Designing a minibinder against a hemerythrin-like protein

The target was a hemerythrin-like domain-containing protein from Paenibacillaceae, possibly a single domain of it, with this sequence: MPHAVNSPLYALYMRYDQWKEEHDALYGRLLELCKLMRWNPGNFDYPFWGTHHRNVHEKFIPFMNDWQAHLAREKEIIYPIAKSAICGGRMGPAAVLEQEDVIAGQFYEAYLAAVKAEESPEDCLSRLLQVLMIIAEHFRVENETVVPAAERLLEEIEYIGS

Its site was a largely helical surface with neighbouring loops. The binder, 68 residues long, began as: MKKSKSKKKASQKAEEEKELKKLWKQMRELREEIIESDDDDDDEDEKLLKKYVELYYIILEMYPKLLR

Computed backbone of the complex, before any changes:
Amino acid sequence: MPHAVNSPLYALYMRYDQWKEEHDALYGRLLELCKLMRWNPGNFDYPFWGTHHRNVHEKFIPFMNDWQAHLAREKEIIYPIAKSAICGGRMGPAAVLEQEDVIAGQFYEAYLAAVKAEESPEDCLSRLLQVLMIIAEHFRVENETVVPAAERLLEEIEYIGS
Amino acid sequence: MKKSKSKKKASQKAEEEKELKKLWKQMRELREEIIESDDDDDDEDEKLLKKYVELYYIILEMYPKLLR
């Protein structure tokens, strides 16, 4: 008994609902940020840059802090499943997600450096948009591959355990 | 003359948007290939991921230029 709690399937079973609620809330906040930027991740229209860098920034920084904490939980709960054959081949979506995490971090650091260097609002908003595009693709991969696979797996576990 | 420049700018932007959509499609197709890869060749896997990352940077650099 006590050591069954360390398995990837047990972690998924116990923590998926909380992770999914957090995931969906962050996705909603991403969409709000995209609307402030006049950017729609679904069709990739070119948003018109407003003069509202300060307003977007004030929402973006807390979002990124929460996003980074969310990534740490994903590595414990989701990435083990994202590497499994039920999500794809040997590499699975985890390989893509890990690369996107690195790219998002690099561009976020560039954004923060641009703000500190007092680059123009247009340039700072352009860098902010780059980060949002990367995060939007991260959600796309999870929503299209990992989430459906995780939910199928949890459904099978509950069926067997009942 | 001014209308000629306006039409040229609009046509150039339309071509860049078409190229961007093509690049996004290529990126997503490569992503699917990586996700479904079953080979045991770590060098081939690394080559595919590097190609994905390179395409990603091209798309990201193109996007902000179209906004300015």

Every structure and outcome here came from a computational prediction, and nothing was measured in a lab.

At the start, the binder's first helix offered R28 and R31 to the target's acidic residues. Its second helix laid Y56, Y57 and L60 across a hydrophobic patch formed by target I103, F107, M133 and I134, while the region around its connecting loop met target R90 and M91.

The first design combined S37Y and Y56D, and predicted affinity went sharply down. Binder S37 had shared a backbone hydrogen bond with target R90, and Y56 had rested against target E100, I103, I134 and E137. No reliable pose emerged. An aspartate between two glutamates plausibly brought repulsion and lost packing, though its effect was not isolated.

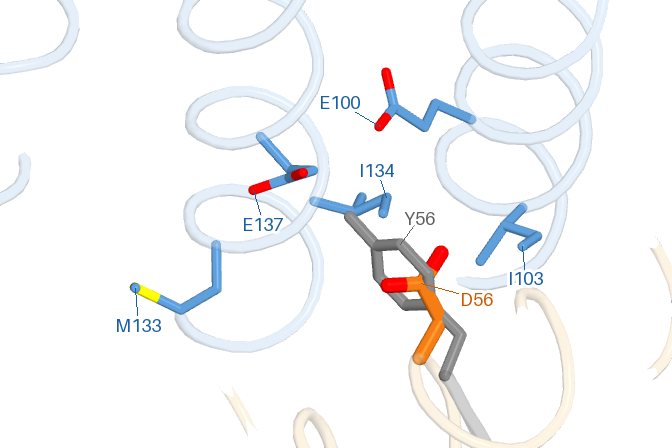
Y56D beside target E100, I103, I134 and E137, with the old side chain gray, the new one orange and target residues blue. Each close-up shows one of several predicted models, with close polar atoms joined by dashes; the text follows the consensus of the predictions, so the two can differ.

Next came I34F with Y57F, and the prediction, in a word, was worse. Binder I34 had touched target M91 and V96, and Y57 had hydrogen-bonded to target Q106. The new placement was uncertain, so the cause could have been extra bulk at 34, the missing hydroxyl at 57, or both.

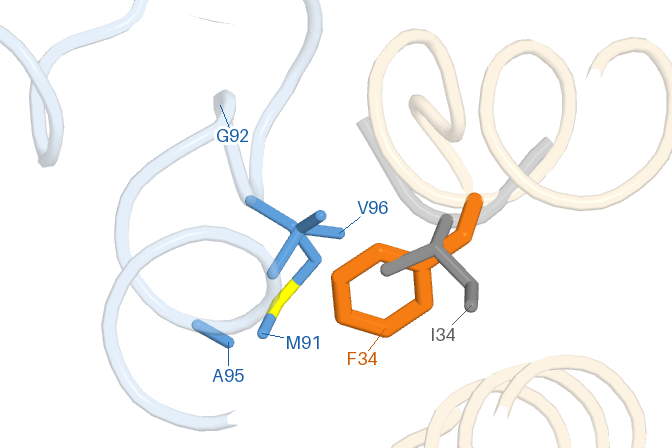
I34F near target M91, A95 and V96.

The predicted affinity with Y63F and L67T roughly equalled that of the current lead, still the starting sequence. Binder F63 kept target L129 and M133 but lost F44 and the hydrogen bond to W39. Binder T67 traded packing against target W49 and L129 for a hydrogen bond to S126. The pair was not kept.

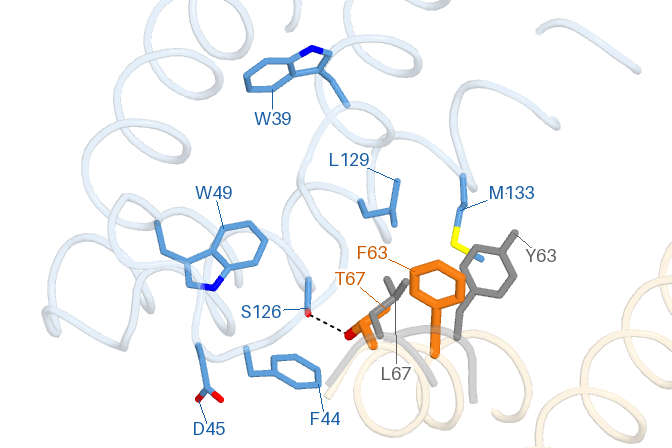
Y63F and L67T with target W39, S126, L129 and M133.

Given I35A, L49Q and R68S, the model expected greatly diminished binding and found no dependable pose. Binder I35 had sat against target G92 and P93, L49 against target M91 and A95, and R68 had formed a salt bridge with target D123. Giving up two hydrophobic side chains and a charge together may have removed too much support.

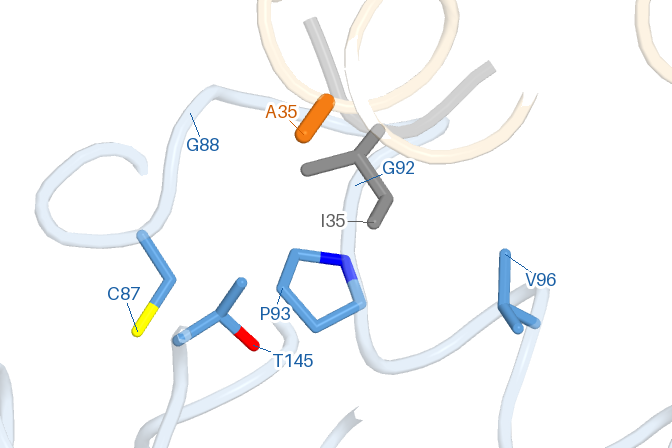
I35A beside target G92, P93, V96 and T145.

With R28F and L49I, the modelled interface was likely worse than the current lead's. Phenylalanine could not replace binder R28's salt bridge to target E137, and isoleucine changed the shape facing target M91 and A95. The pose was too uncertain to show which mattered.

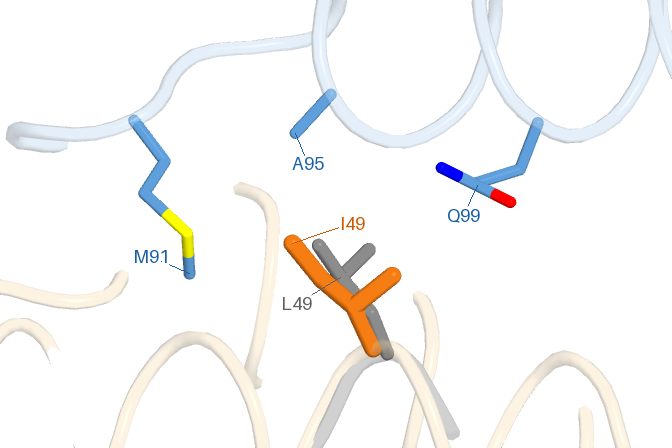
L49I near target M91, A95 and Q99.

Y52N and L60W sent predicted affinity far down. Binder Y52 had touched target V96 and hydrogen-bonded to E100, while binder L60 had nestled among target F107, Q130, M133 and I134. Asparagine was perhaps too short and tryptophan too large, although there was no trustworthy pose to confirm it.

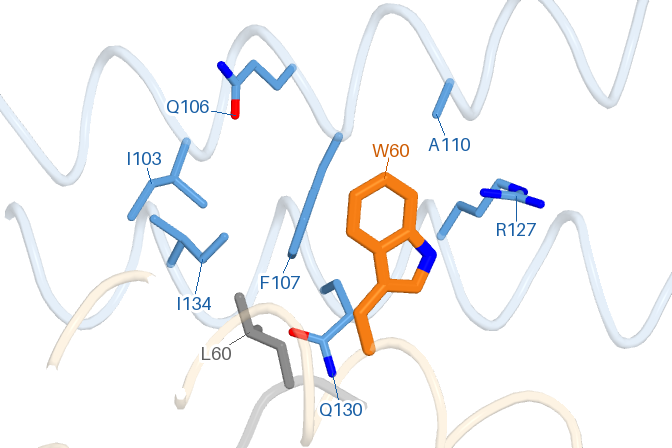
L60W among target I103, F107, Q130 and I134.

For R31P with D45M, the computed verdict was much worse. Binder R31 had formed salt bridges with target E100 and E137, and binder D45 with target R90. Both charges disappeared, and proline may also have disturbed the first helix. The binder could not be placed reliably.

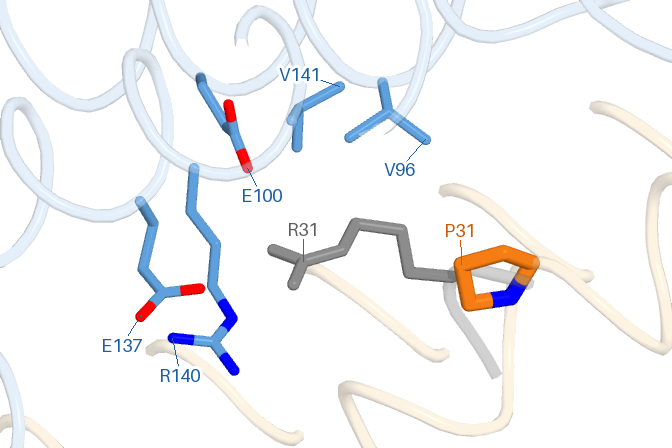
R31P, laid onto the earlier design's pose, with target V96, E100, E137 and V141.

The affinity predicted for E17M with S37K exceeded that of the current lead. Binder position 17 made no steady contact before or after. K37 kept the backbone hydrogen bond to target R90 and added packing against target M91, which may have helped. Elsewhere, binder W24 gained a hydrogen bond to target E137, and binder Y63 let go of target W39. Both substitutions were carried forward.

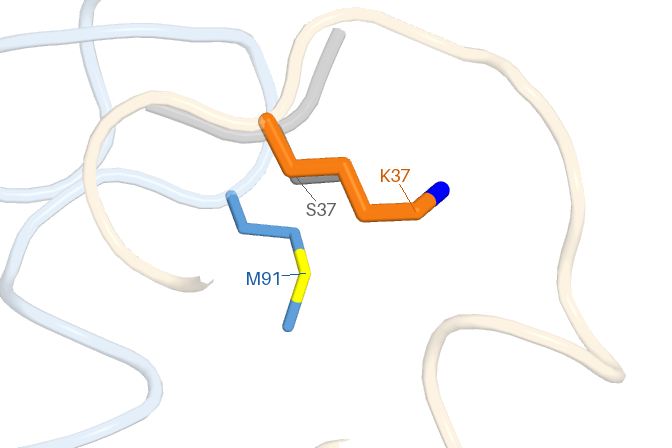
S37K beside target M91.

With D39N and Y63R added, the model expected weaker binding. Binder position 39 only grazed target R90 either way. R63 kept target M133 but lost L129, and binder W24 lost its hydrogen bond to target E137. A charged side chain probably suited that leucine and methionine less well than a ring.

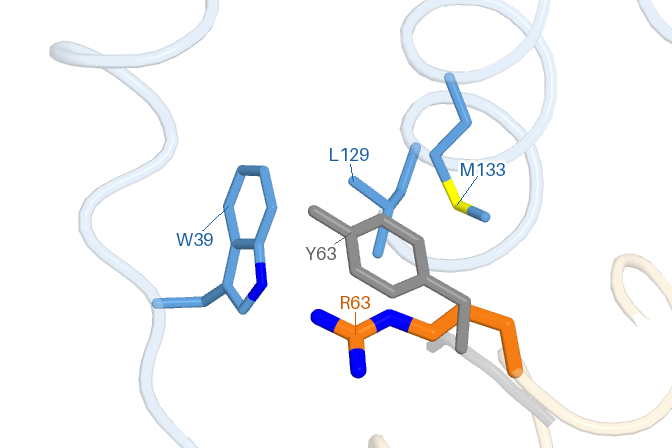
Y63R near target W39, L129 and M133.

W24F with L67T gave a modelled interface likely better than the current lead's. Binder F24 stayed on target M133 without the hydrogen bond to E137, and binder T67 only brushed target L129. Those local losses did not explain the gain, although binder Y56 now reached target M133. This design became the current lead.

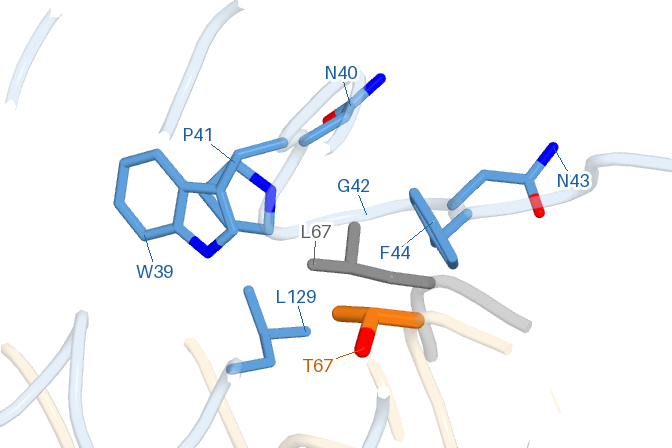
L67T with target W39, F44 and L129.

For R28W with R31L, predicted affinity fell steeply. The binder's arginines had paired with target E137, and R31 with target E100 too. Now the binder shifted, putting W28 against target C34, M37, R38 and L129, and its new leucine against target C34. Binder I35 lost its backbone hydrogen bonds to target G89 and G92. The salt bridges had apparently helped hold the binder in register.

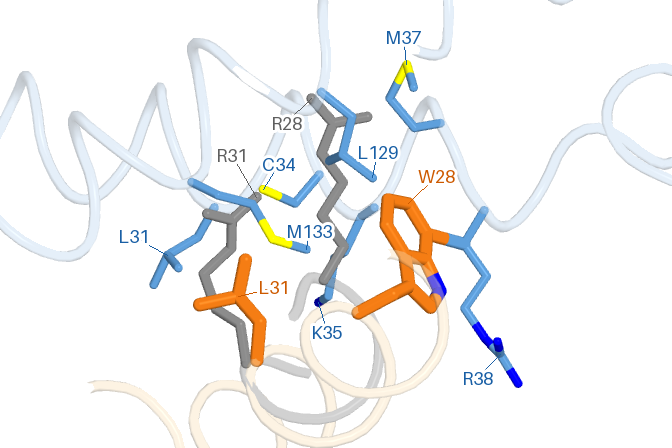
R28W and R31L, with the old binder laid onto the new pose, near target C34, M37, R38 and L129.

The prediction for F24I with L66H was, in a word, neutral. Binder I24 lost steady contact with target M133, and position 66 had no steady partner in either form. The ring at 24 therefore seemed dispensable here, but the current lead stayed.

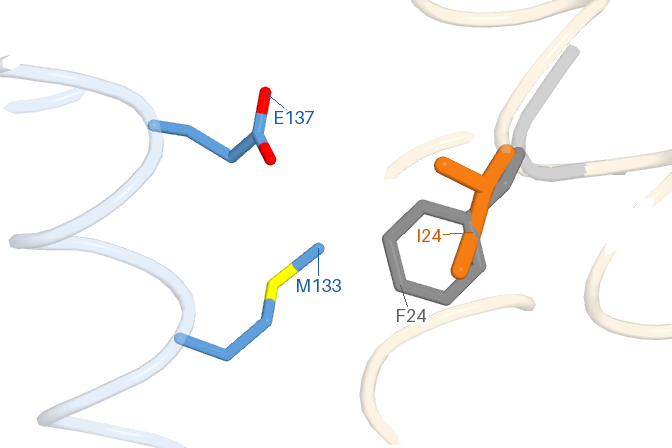
F24I near target M133 and E137.

The expected affinity with F24L and Y63R trailed that of the current lead. Binder R63 again lost target L129. Binder positions 24, 56 and 59 all lost target M133, though Y56 gained target E137. Since an aliphatic residue at 24 had just been tolerated, suspicion fell on the arginine, without proof.

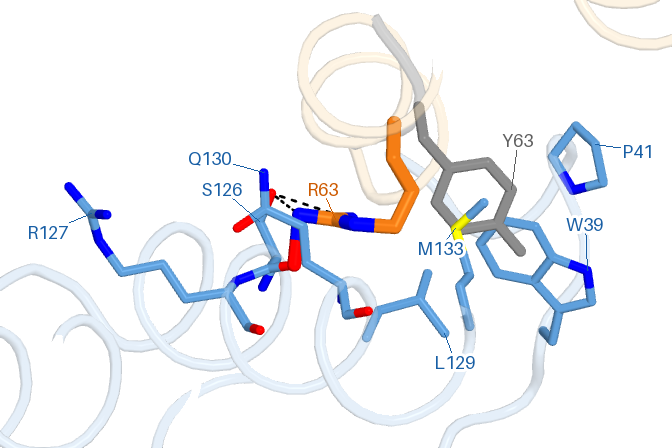
Y63R with target W39, L129, Q130 and M133.

Given R28L and Y52I, the model expected far weaker binding and offered no convincing pose. These side chains could make neither binder R28's salt bridge to target E137 nor binder Y52's hydrogen bond to target E100. That acidic stretch seemed to need polar partners.

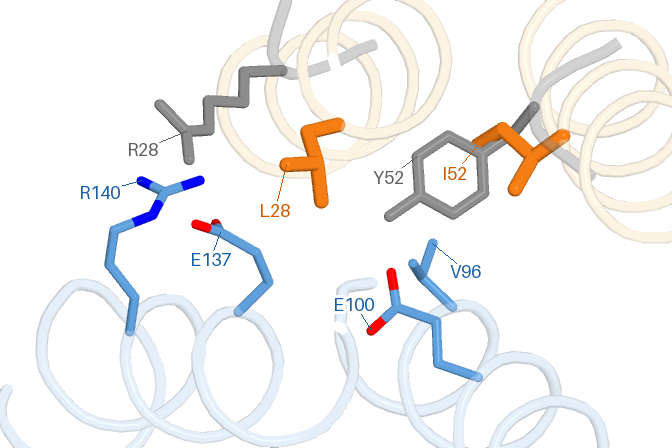
R28L and Y52I beside target V96, E100, E137 and R140.

With E33Q, Y56F and L60I, the computed interface likely improved on the current lead's. Binder position 33 had no steady contact either way. F56 kept target E100, I103, M133 and I134 and added E137, while binder I60 kept all of leucine's partners. A subtly better fit to the hydrophobic patch was plausible, but no substitution could be credited alone. All three were carried forward.

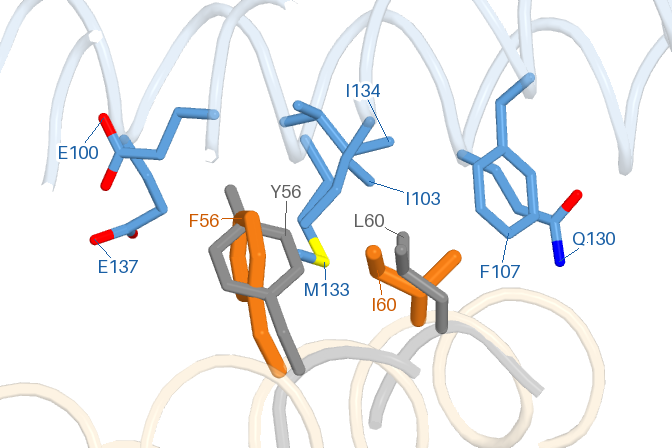
Y56F and L60I among target E100, I103, F107, M133, I134 and E137.

R28W, I60L and M62V brought predicted affinity down. Binder W28 lay against target F44, E137 and R140, with a hydrogen bond to E137 replacing the salt bridge. Binder L60 kept the same partners, and position 62 still had no steady contact. Binder F56, meanwhile, lost target E100, I103 and M133, suggesting that the central packing had loosened.

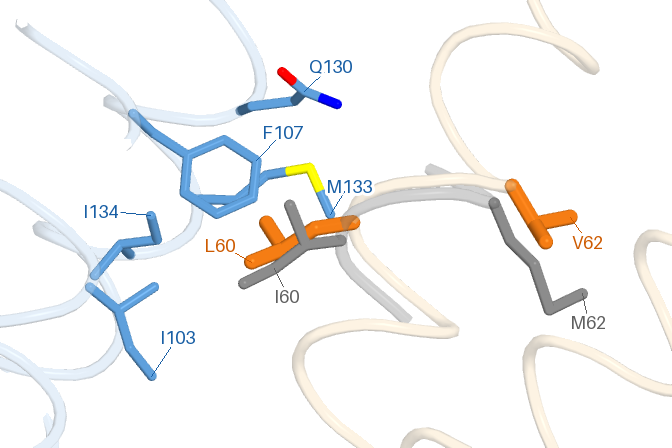
I60L and M62V with target I103, F107, Q130, M133 and I134.

The best design overall thus carried E17M, W24F, E33Q, S37K, Y56F, L60I and L67T. Its interface was modelled with confidence, and its predicted binding was far better than at the start. Its sequence was: MKKSKSKKKASQKAEEMKELKKLFKQMRELREQIIEKDDDDDDEDEKLLKKYVELFYIIIEMYPKLTR

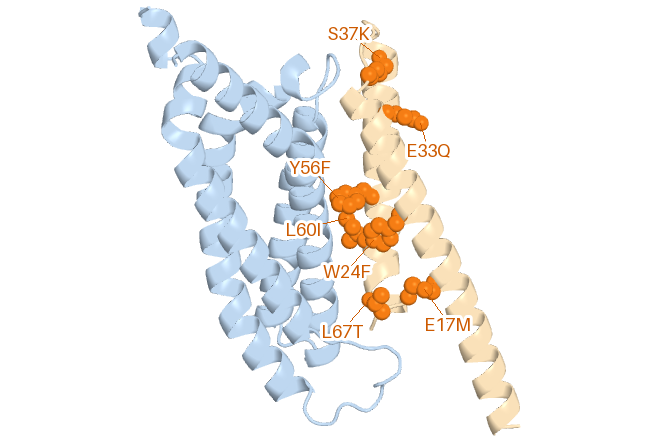
The final complex, with the target pale blue, the binder pale orange and side chains that differ from the start as orange spheres.

So what did this target want? The predictions favored arginines at binder positions 28 and 31 and a tyrosine at 52, facing target E100 and E137. Over the hydrophobic patch, they favored phenylalanine at binder position 56 together with isoleucine at 60, alongside Y57, and an aromatic ring at 63 for target L129 and M133. Around target G89 to V96, the best design kept hydrophobic I34, I35 and L49, backbone hydrogen bonds from I35 and K37, and acidic D42 and D45 for target R90. Binder positions 24 and 67 were more forgiving.

Because substitutions always came in groups, the cautions remained inferences. The predictions argued against trading the binder's R28 or R31 for hydrophobic residues or proline, putting charge at 56 or 63, enlarging 34 or 60, and shrinking 35 or 52.